Client: The target is the YokE-like PH domain-containing protein from a Chloroflexota bacterium, and the shown stretch may be only one of its domains. The binder is a nanobody.
Target sequence: MPLFIPKQETVIAFFEPLLEHGERIETAFWCEQRLPLWLAYLIDEVPLGDIVFMKIRHRYFACLTDRRLLFMGSSGMHNPIPAKLRYYPRASVSCKQFTNWFGGHVSMDLLIDGQLQRYRVPRSQINQARPCKSLDGQPGPGGPPTGVGQVAPPLT
Starting nanobody sequence: QVQLVESGGGSVQAGGSLRLSCAASGQTSRIDMLGWFRQAPGKEREGVAALRRSDGTTYYADSVKGRFTVSLDNAKNTVYLQMNSLKPEDTALYYCAAEVKYYFGGDYYNDDDYWGQGTQVTVSA
How does the starting design sit?

Consultant: Residues are numbered sequentially along each chain, not by an antibody scheme. The structures are computed, and the binding effects are forecasts that may prove mistaken. In the model, the nanobody's long CDR3 does most of the work. Its D111, D112 and D113 face the target's basic R118 and R34, while Y102, F104 and Y109 lie along a helical patch that includes the target's I43, D50, F53 and M54. Elsewhere, binder A50 and Y59 in CDR2 cover the target's F102, and R30 in CDR1 pairs with the target's D44. This starting design is the first reference.

Client: Take the mutant with M33Q in CDR1 and D113P near the end of CDR3.

Consultant: In the reference, M33 lies against the target's W101. D113 forms a salt bridge with R34, touches W101 and hydrogen-bonds to S107. The pair is predicted to weaken binding severely, so the reference stays. The model gives no trustworthy placement for this mutant, so there are no new contacts to read. One likely factor is that proline has no charge to offer R34, though M33Q could share the blame.

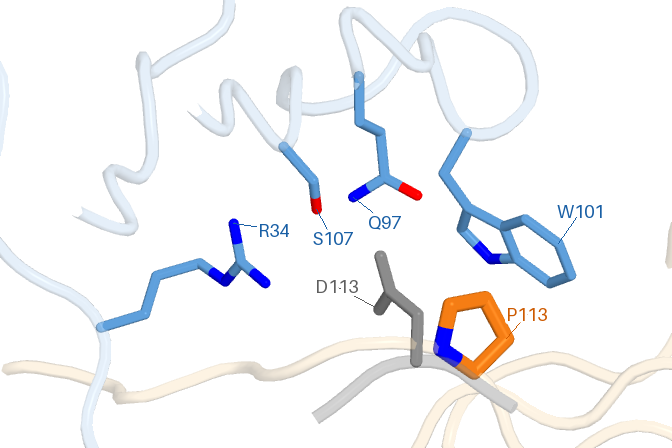
Close-up of D113P, with the old side chain gray, the new one orange and the target's R34, Q97, W101 and S107 blue. These views use one predicted model apiece and draw its polar contacts as dashes; the text goes by what most predictions agree on, which may be fewer bonds.

Client: What about F104Y with G105V, in the middle of CDR3?

Consultant: F104 rests against the target's D50, F53 and M54, while G105 has no steady contact. Together the substitutions are predicted to strengthen binding, and both enter the reference. Y104 now lies against D50, I51 and M54; V105 still touches nothing steadily. Tyrosine keeps the aromatic ring and adds a polar hydroxyl, which may suit a patch that mixes greasy residues with an acid. Nearby, binder D111 gains a salt bridge with R34, and the two substitutions are not separated.

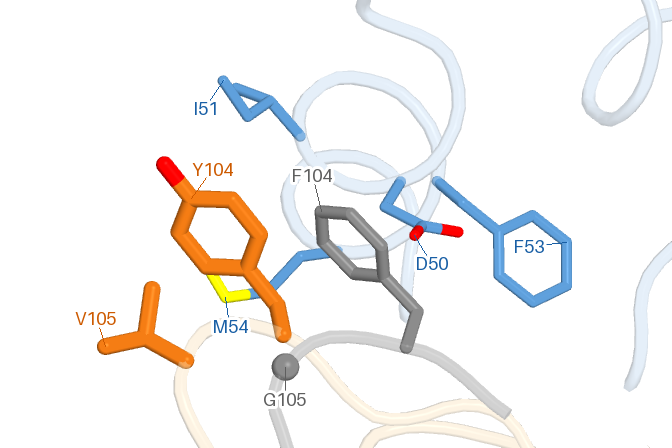
Close-up of F104Y and G105V beside the target's D50, I51, F53 and M54.

Client: Next, D107G and D111S, both in CDR3.

Consultant: D107 has no steady contact in the reference, whereas D111 forms salt bridges with the target's R34 and R120. The mutant is predicted to be neutral, and the reference is unchanged. S111 keeps only a hydrogen bond to R120, and G107 touches nothing steadily. The whole pose shifts, bringing binder N110 against A40 and Y109 against R120. Those new contacts may offset the lost charge pairing.

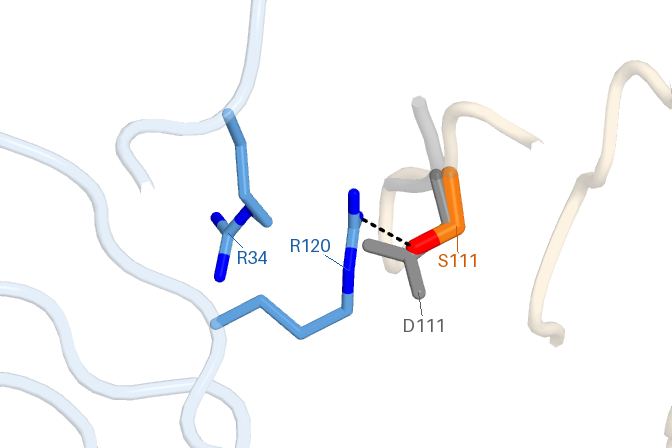
Close-up of D111S near the target's R34 and R120, with the old binder laid onto the new pose.

Client: Now E99L, early in CDR3, together with D113E.

Consultant: E99 lies against the target's W101 and H105. D113 has its salt bridge with R34, hydrogen bonds to W101 and S107, and contact with W101. This mutant is expected to enhance affinity, so L99 and E113 join the reference. L99 covers the same two residues, and a nonpolar side chain plausibly suits W101 better than a charged one. E113 keeps its W101 and S107 contacts but sits near the target's acidic D109, so its own contribution is unclear.

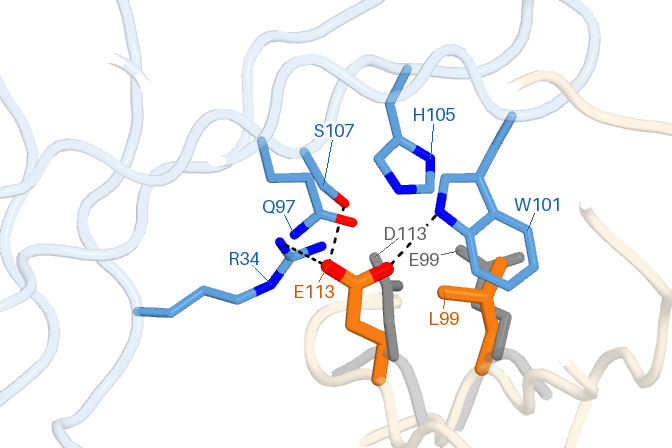
Close-up of E99L and D113E beside the target's R34, Q97, W101, H105 and S107.

Client: Consider D112F alongside E113D, which returns position 113 to aspartate.

Consultant: D112 forms a salt bridge with the target's R118, and E113 hydrogen-bonds to W101 and S107. The mutant is predicted to diminish binding drastically, and the reference stands. Again the model offers no reliable placement. Phenylalanine cannot pair with R118 as an acid does, which may explain part of the loss, but the two substitutions are tested only as a pair here.

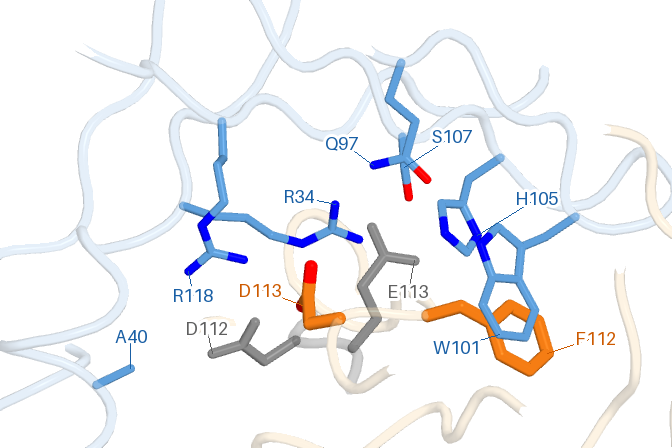
Close-up of D112F and E113D, with the variant laid onto the earlier design's pose near the target's R34, A40, Q97, W101, H105, S107 and R118.

Client: And Y103W with D107H, in the middle of CDR3?

Consultant: Both old residues sit at the margin: Y103 grazes the target's D50, and D107 grazes R57. The prediction is neutral, with no change to the reference. W103 still only skims D50, and H107 has no steady contact. Positions that touch so little probably have little to lose.

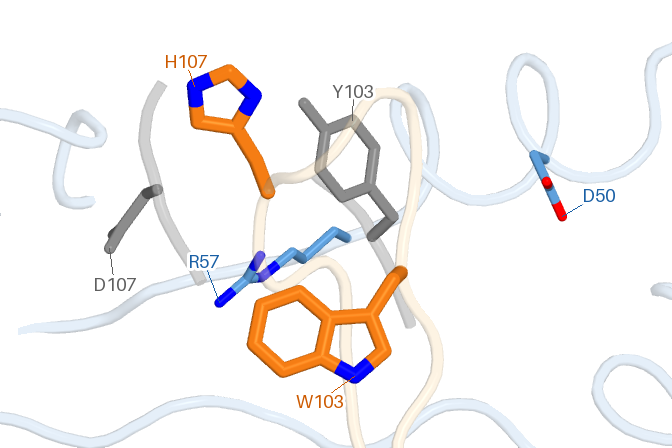
Close-up of Y103W and D107H near the target's D50 and R57.

Client: What does D107W do when combined with D111N?

Consultant: D107 makes only its slight contact with R57, while D111 holds salt bridges with the target's R34 and R120. Binding is predicted to stay about level, so neither substitution is kept. W107 reaches the target's M1, and N111 merely brushes R34, H105 and R120. Asparagine is polar but uncharged, so the charge pairing is gone. The contacts do not clearly show why that costs so little.

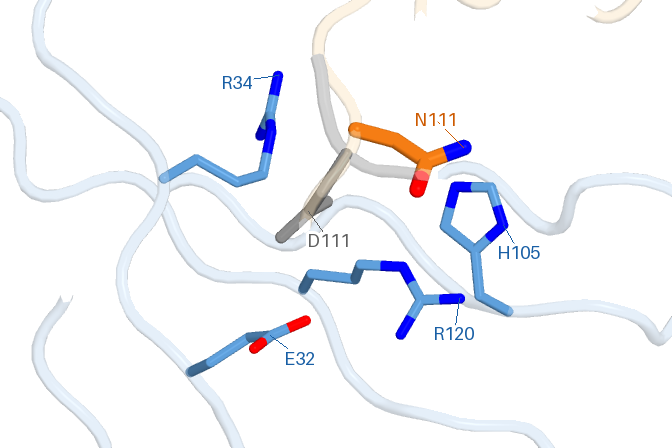
Close-up of D111N near the target's E32, R34, H105 and R120.

Client: Try Y103R and Y114K, the latter at the far end of CDR3.

Consultant: Y103 grazes D50, and Y114 lies against the target's Y41. This mutant, too, is predicted to be neutral, leaving the reference as it is. R103 gains a salt bridge with D50, as opposite charges would allow, while K114 gives up Y41 for a faint touch on L37. The gain and the loss may cancel, though the pair cannot show that.

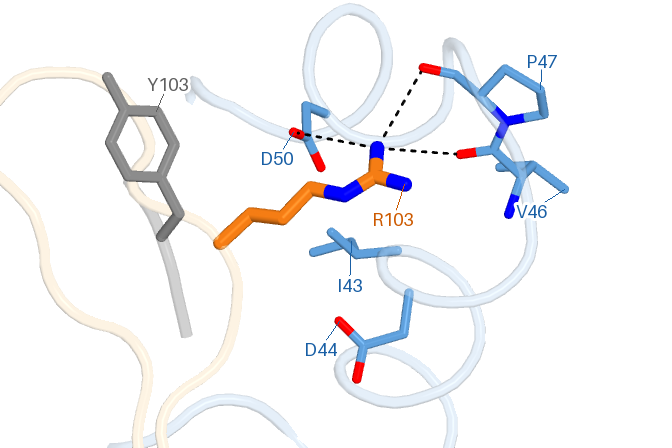
Close-up of Y103R near the target's I43, D44, V46, P47 and D50, with the old binder laid onto the new pose.

Client: Y59D in CDR2 and Y109F in CDR3 come together.

Consultant: Y59 covers the target's F102, and Y109 lies against E32 and R57. The mutant is expected to reduce affinity sharply, so both tyrosines remain. D59 still touches F102, while F109 turns to L35, A40, I43 and F53. Phenylalanine keeps the ring but lacks tyrosine's polar hydroxyl, a possible handicap near charged residues. The blame could equally lie with Y59D.

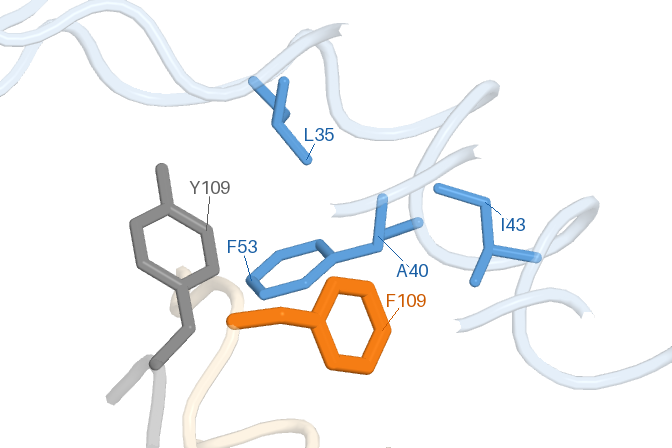
Close-up of Y109F near the target's L35, A40, I43 and F53, with the old binder laid onto the new pose.

Client: What of K101V and D112H in CDR3?

Consultant: K101 has no steady contact, and D112 forms the salt bridge with R118. Together they are predicted to boost binding by a wide margin, and both carry forward. H112 lies against the target's L37 and Y41 and hydrogen-bonds to R118, while V101 still touches nothing steadily. Histidine's polar ring may suit that mixed spot, but the contacts neither explain a gain of this size nor divide it between the two.

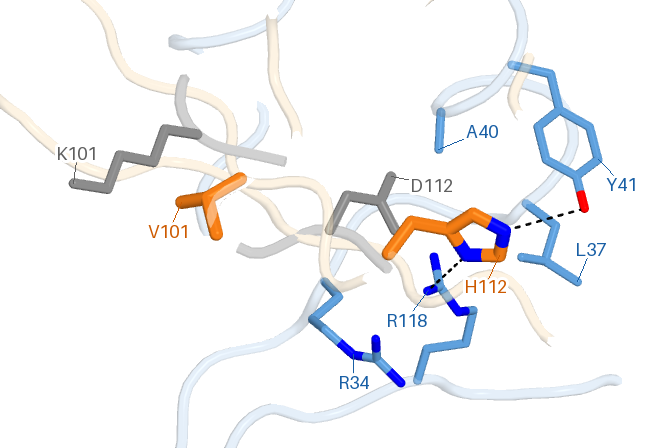
Close-up of K101V and D112H near the target's R34, L37, A40, Y41 and R118.

Client: Then Y109G with N110D, side by side in CDR3.

Consultant: Y109 now rests against the target's I43, D50, F53 and M54 and hydrogen-bonds to D50. N110 lies against L35, and its side chain hydrogen-bonds to that residue's backbone. The change is predicted to be strongly deleterious, and the reference holds. G109 retains only a hydrogen bond from its own backbone to R57, and D110 moves to F53. Glycine has no side chain to cover the helical patch, a likely part of the loss, with N110D not ruled out.

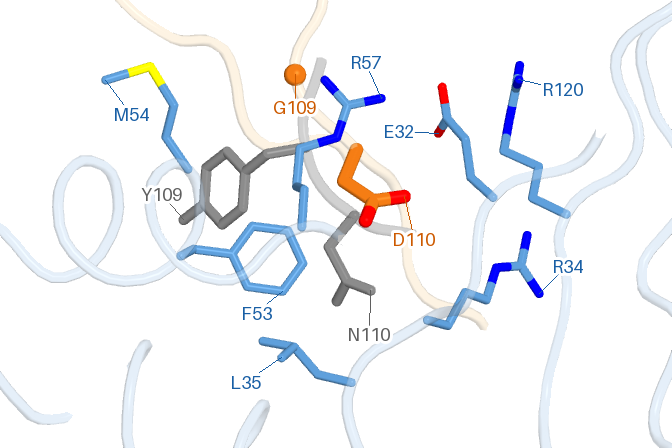
Close-up of Y109G and N110D near the target's E32, R34, L35, F53, M54, R57 and R120.

Client: Y108M and E113S, also in CDR3?

Consultant: Y108 lies against the target's E32 and R120, and its backbone hydrogen-bonds to R57. E113 forms a salt bridge with R34 and hydrogen bonds to Q97 and S107. This mutant is expected to hurt, and neither substitution is kept. M108 shifts to H105, with its backbone bonding to R120, and S113 hydrogen-bonds to W101. Serine carries no charge for R34, which may matter, but Y108M is an equal suspect.

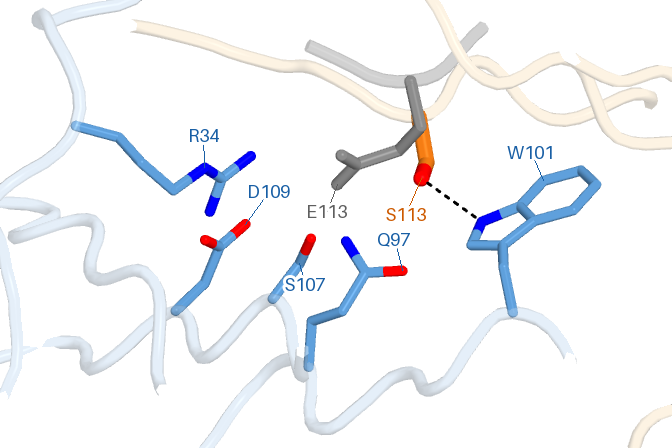
Close-up of E113S near the target's R34, Q97, W101, S107 and D109.

Client: What if H112D and E113D bring back both earlier aspartates?

Consultant: H112 touches L37 and Y41 and bonds to R118; E113 pairs with R34 and bonds to Q97 and S107. The outcome is predicted to be neutral, so the reference keeps H112 and E113. D112 regains a salt bridge with R118, and D113 pairs with R34, bonds to Q97 and touches W101. Both positions can still answer an arginine, a plausible reason for the tie. It also leaves open how much H112 itself adds.

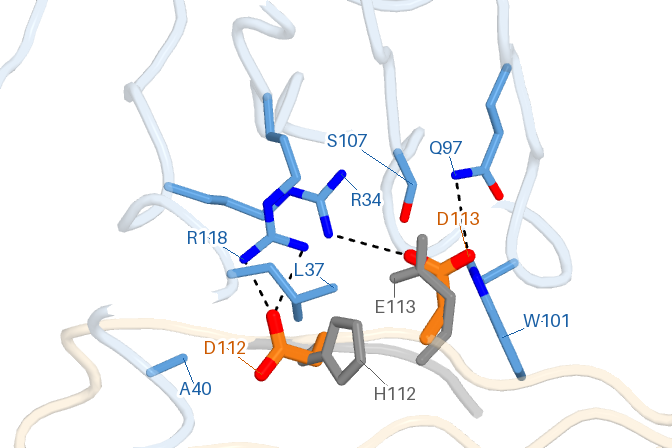
Close-up of H112D and E113D near the target's R34, L37, A40, Q97, W101, S107 and R118.

Client: Now R30V in CDR1 and Y102H in CDR3.

Consultant: R30 forms salt bridges with the target's D44 and D50, and Y102 lies against I43. The forecast is no real change, and the reference stays put. V30 only rests against D44, without any charge pairing. H102 touches A40 and I43 and hydrogen-bonds to D44, which may make up for the lost arginine.

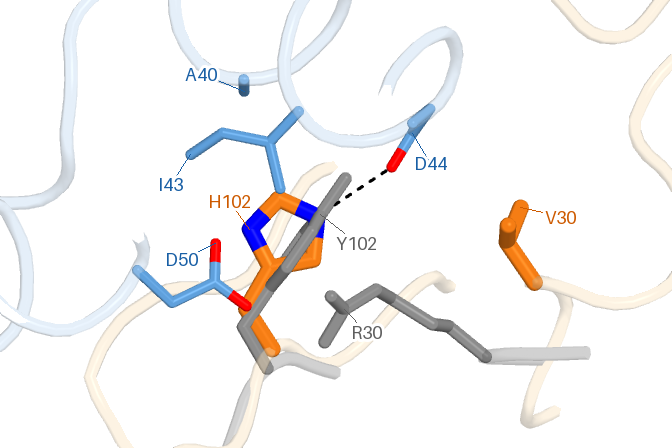
Close-up of R30V and Y102H near the target's A40, I43, D44 and D50.

Client: And Y59S with Y109L?

Consultant: Y59 covers F102; Y109 rests against I43, D50, F53 and M54 and hydrogen-bonds to D50. The pair is predicted to weaken binding greatly, so the reference is retained. S59 still touches F102, and L109 meets I43, F53 and R57. Leucine is greasy but has neither the ring nor the hydroxyl, so it cannot replace the bond to D50. Binder E113 also loses its salt bridge with R34, and Y59S may contribute.

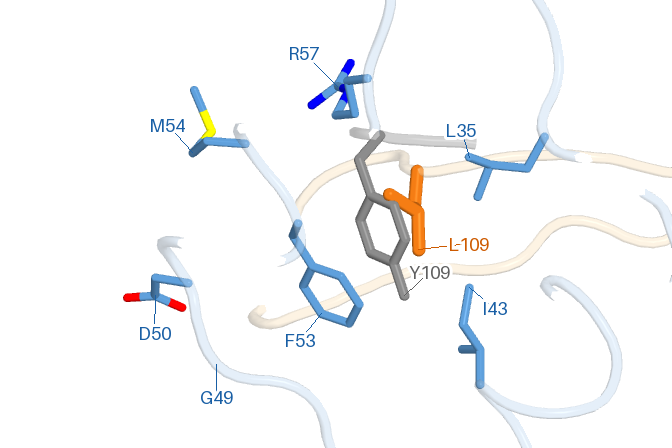
Close-up of Y109L near the target's L35, I43, G49, D50, F53, M54 and R57.

Client: Which design stands as the overall best?

Consultant: It is the reference carrying E99L, K101V, F104Y, G105V, D112H and D113E, predicted to bind far more strongly than the starting design.
Final nanobody sequence: QVQLVESGGGSVQAGGSLRLSCAASGQTSRIDMLGWFRQAPGKEREGVAALRRSDGTTYYADSVKGRFTVSLDNAKNTVYLQMNSLKPEDTALYYCAALVVYYYVGDYYNDHEYWGQGTQVTVSA

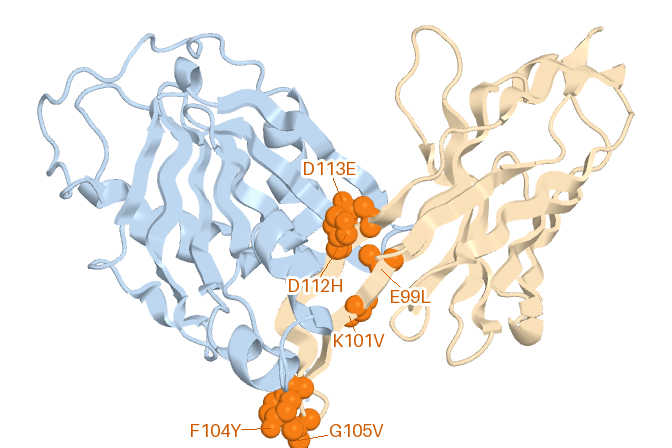
The whole final complex, with the target pale blue, the binder pale orange and the side chains that differ from the start shown as orange spheres.

Client: What does this target want from a binder?

Consultant: The predictions favor a CDR3 that meets two surfaces. Around the target's R34, they favor an acid at binder position 113: aspartate and glutamate both serve, while the mutants with proline or serine there fare worse, each alongside another substitution. Next to it, position 112 accepts histidine or aspartate facing R118, and phenylalanine looks risky.

On the helical patch of I43, D50, F53 and M54, tyrosine at 109 is the side chain to keep. Phenylalanine, glycine and leucine all come with large predicted losses, though always beside a change at 59 or 110. Y59 over F102 and N110 by L35 are therefore best left alone too. Tyrosine at 104 and leucine at 99, against W101 and H105, belong to favorable pairs, but neither is proven alone.

Positions 103, 107 and 111 tolerate varied side chains, even when D111 loses its salt bridges, and the single mutant changing R30 and Y102 is also neutral. A visible contact is thus not always a costly one to lose. The predictions favor keeping the acid at 113 and the tyrosine at 109, and avoiding substitutions that strip charge or aromatic bulk from those two places.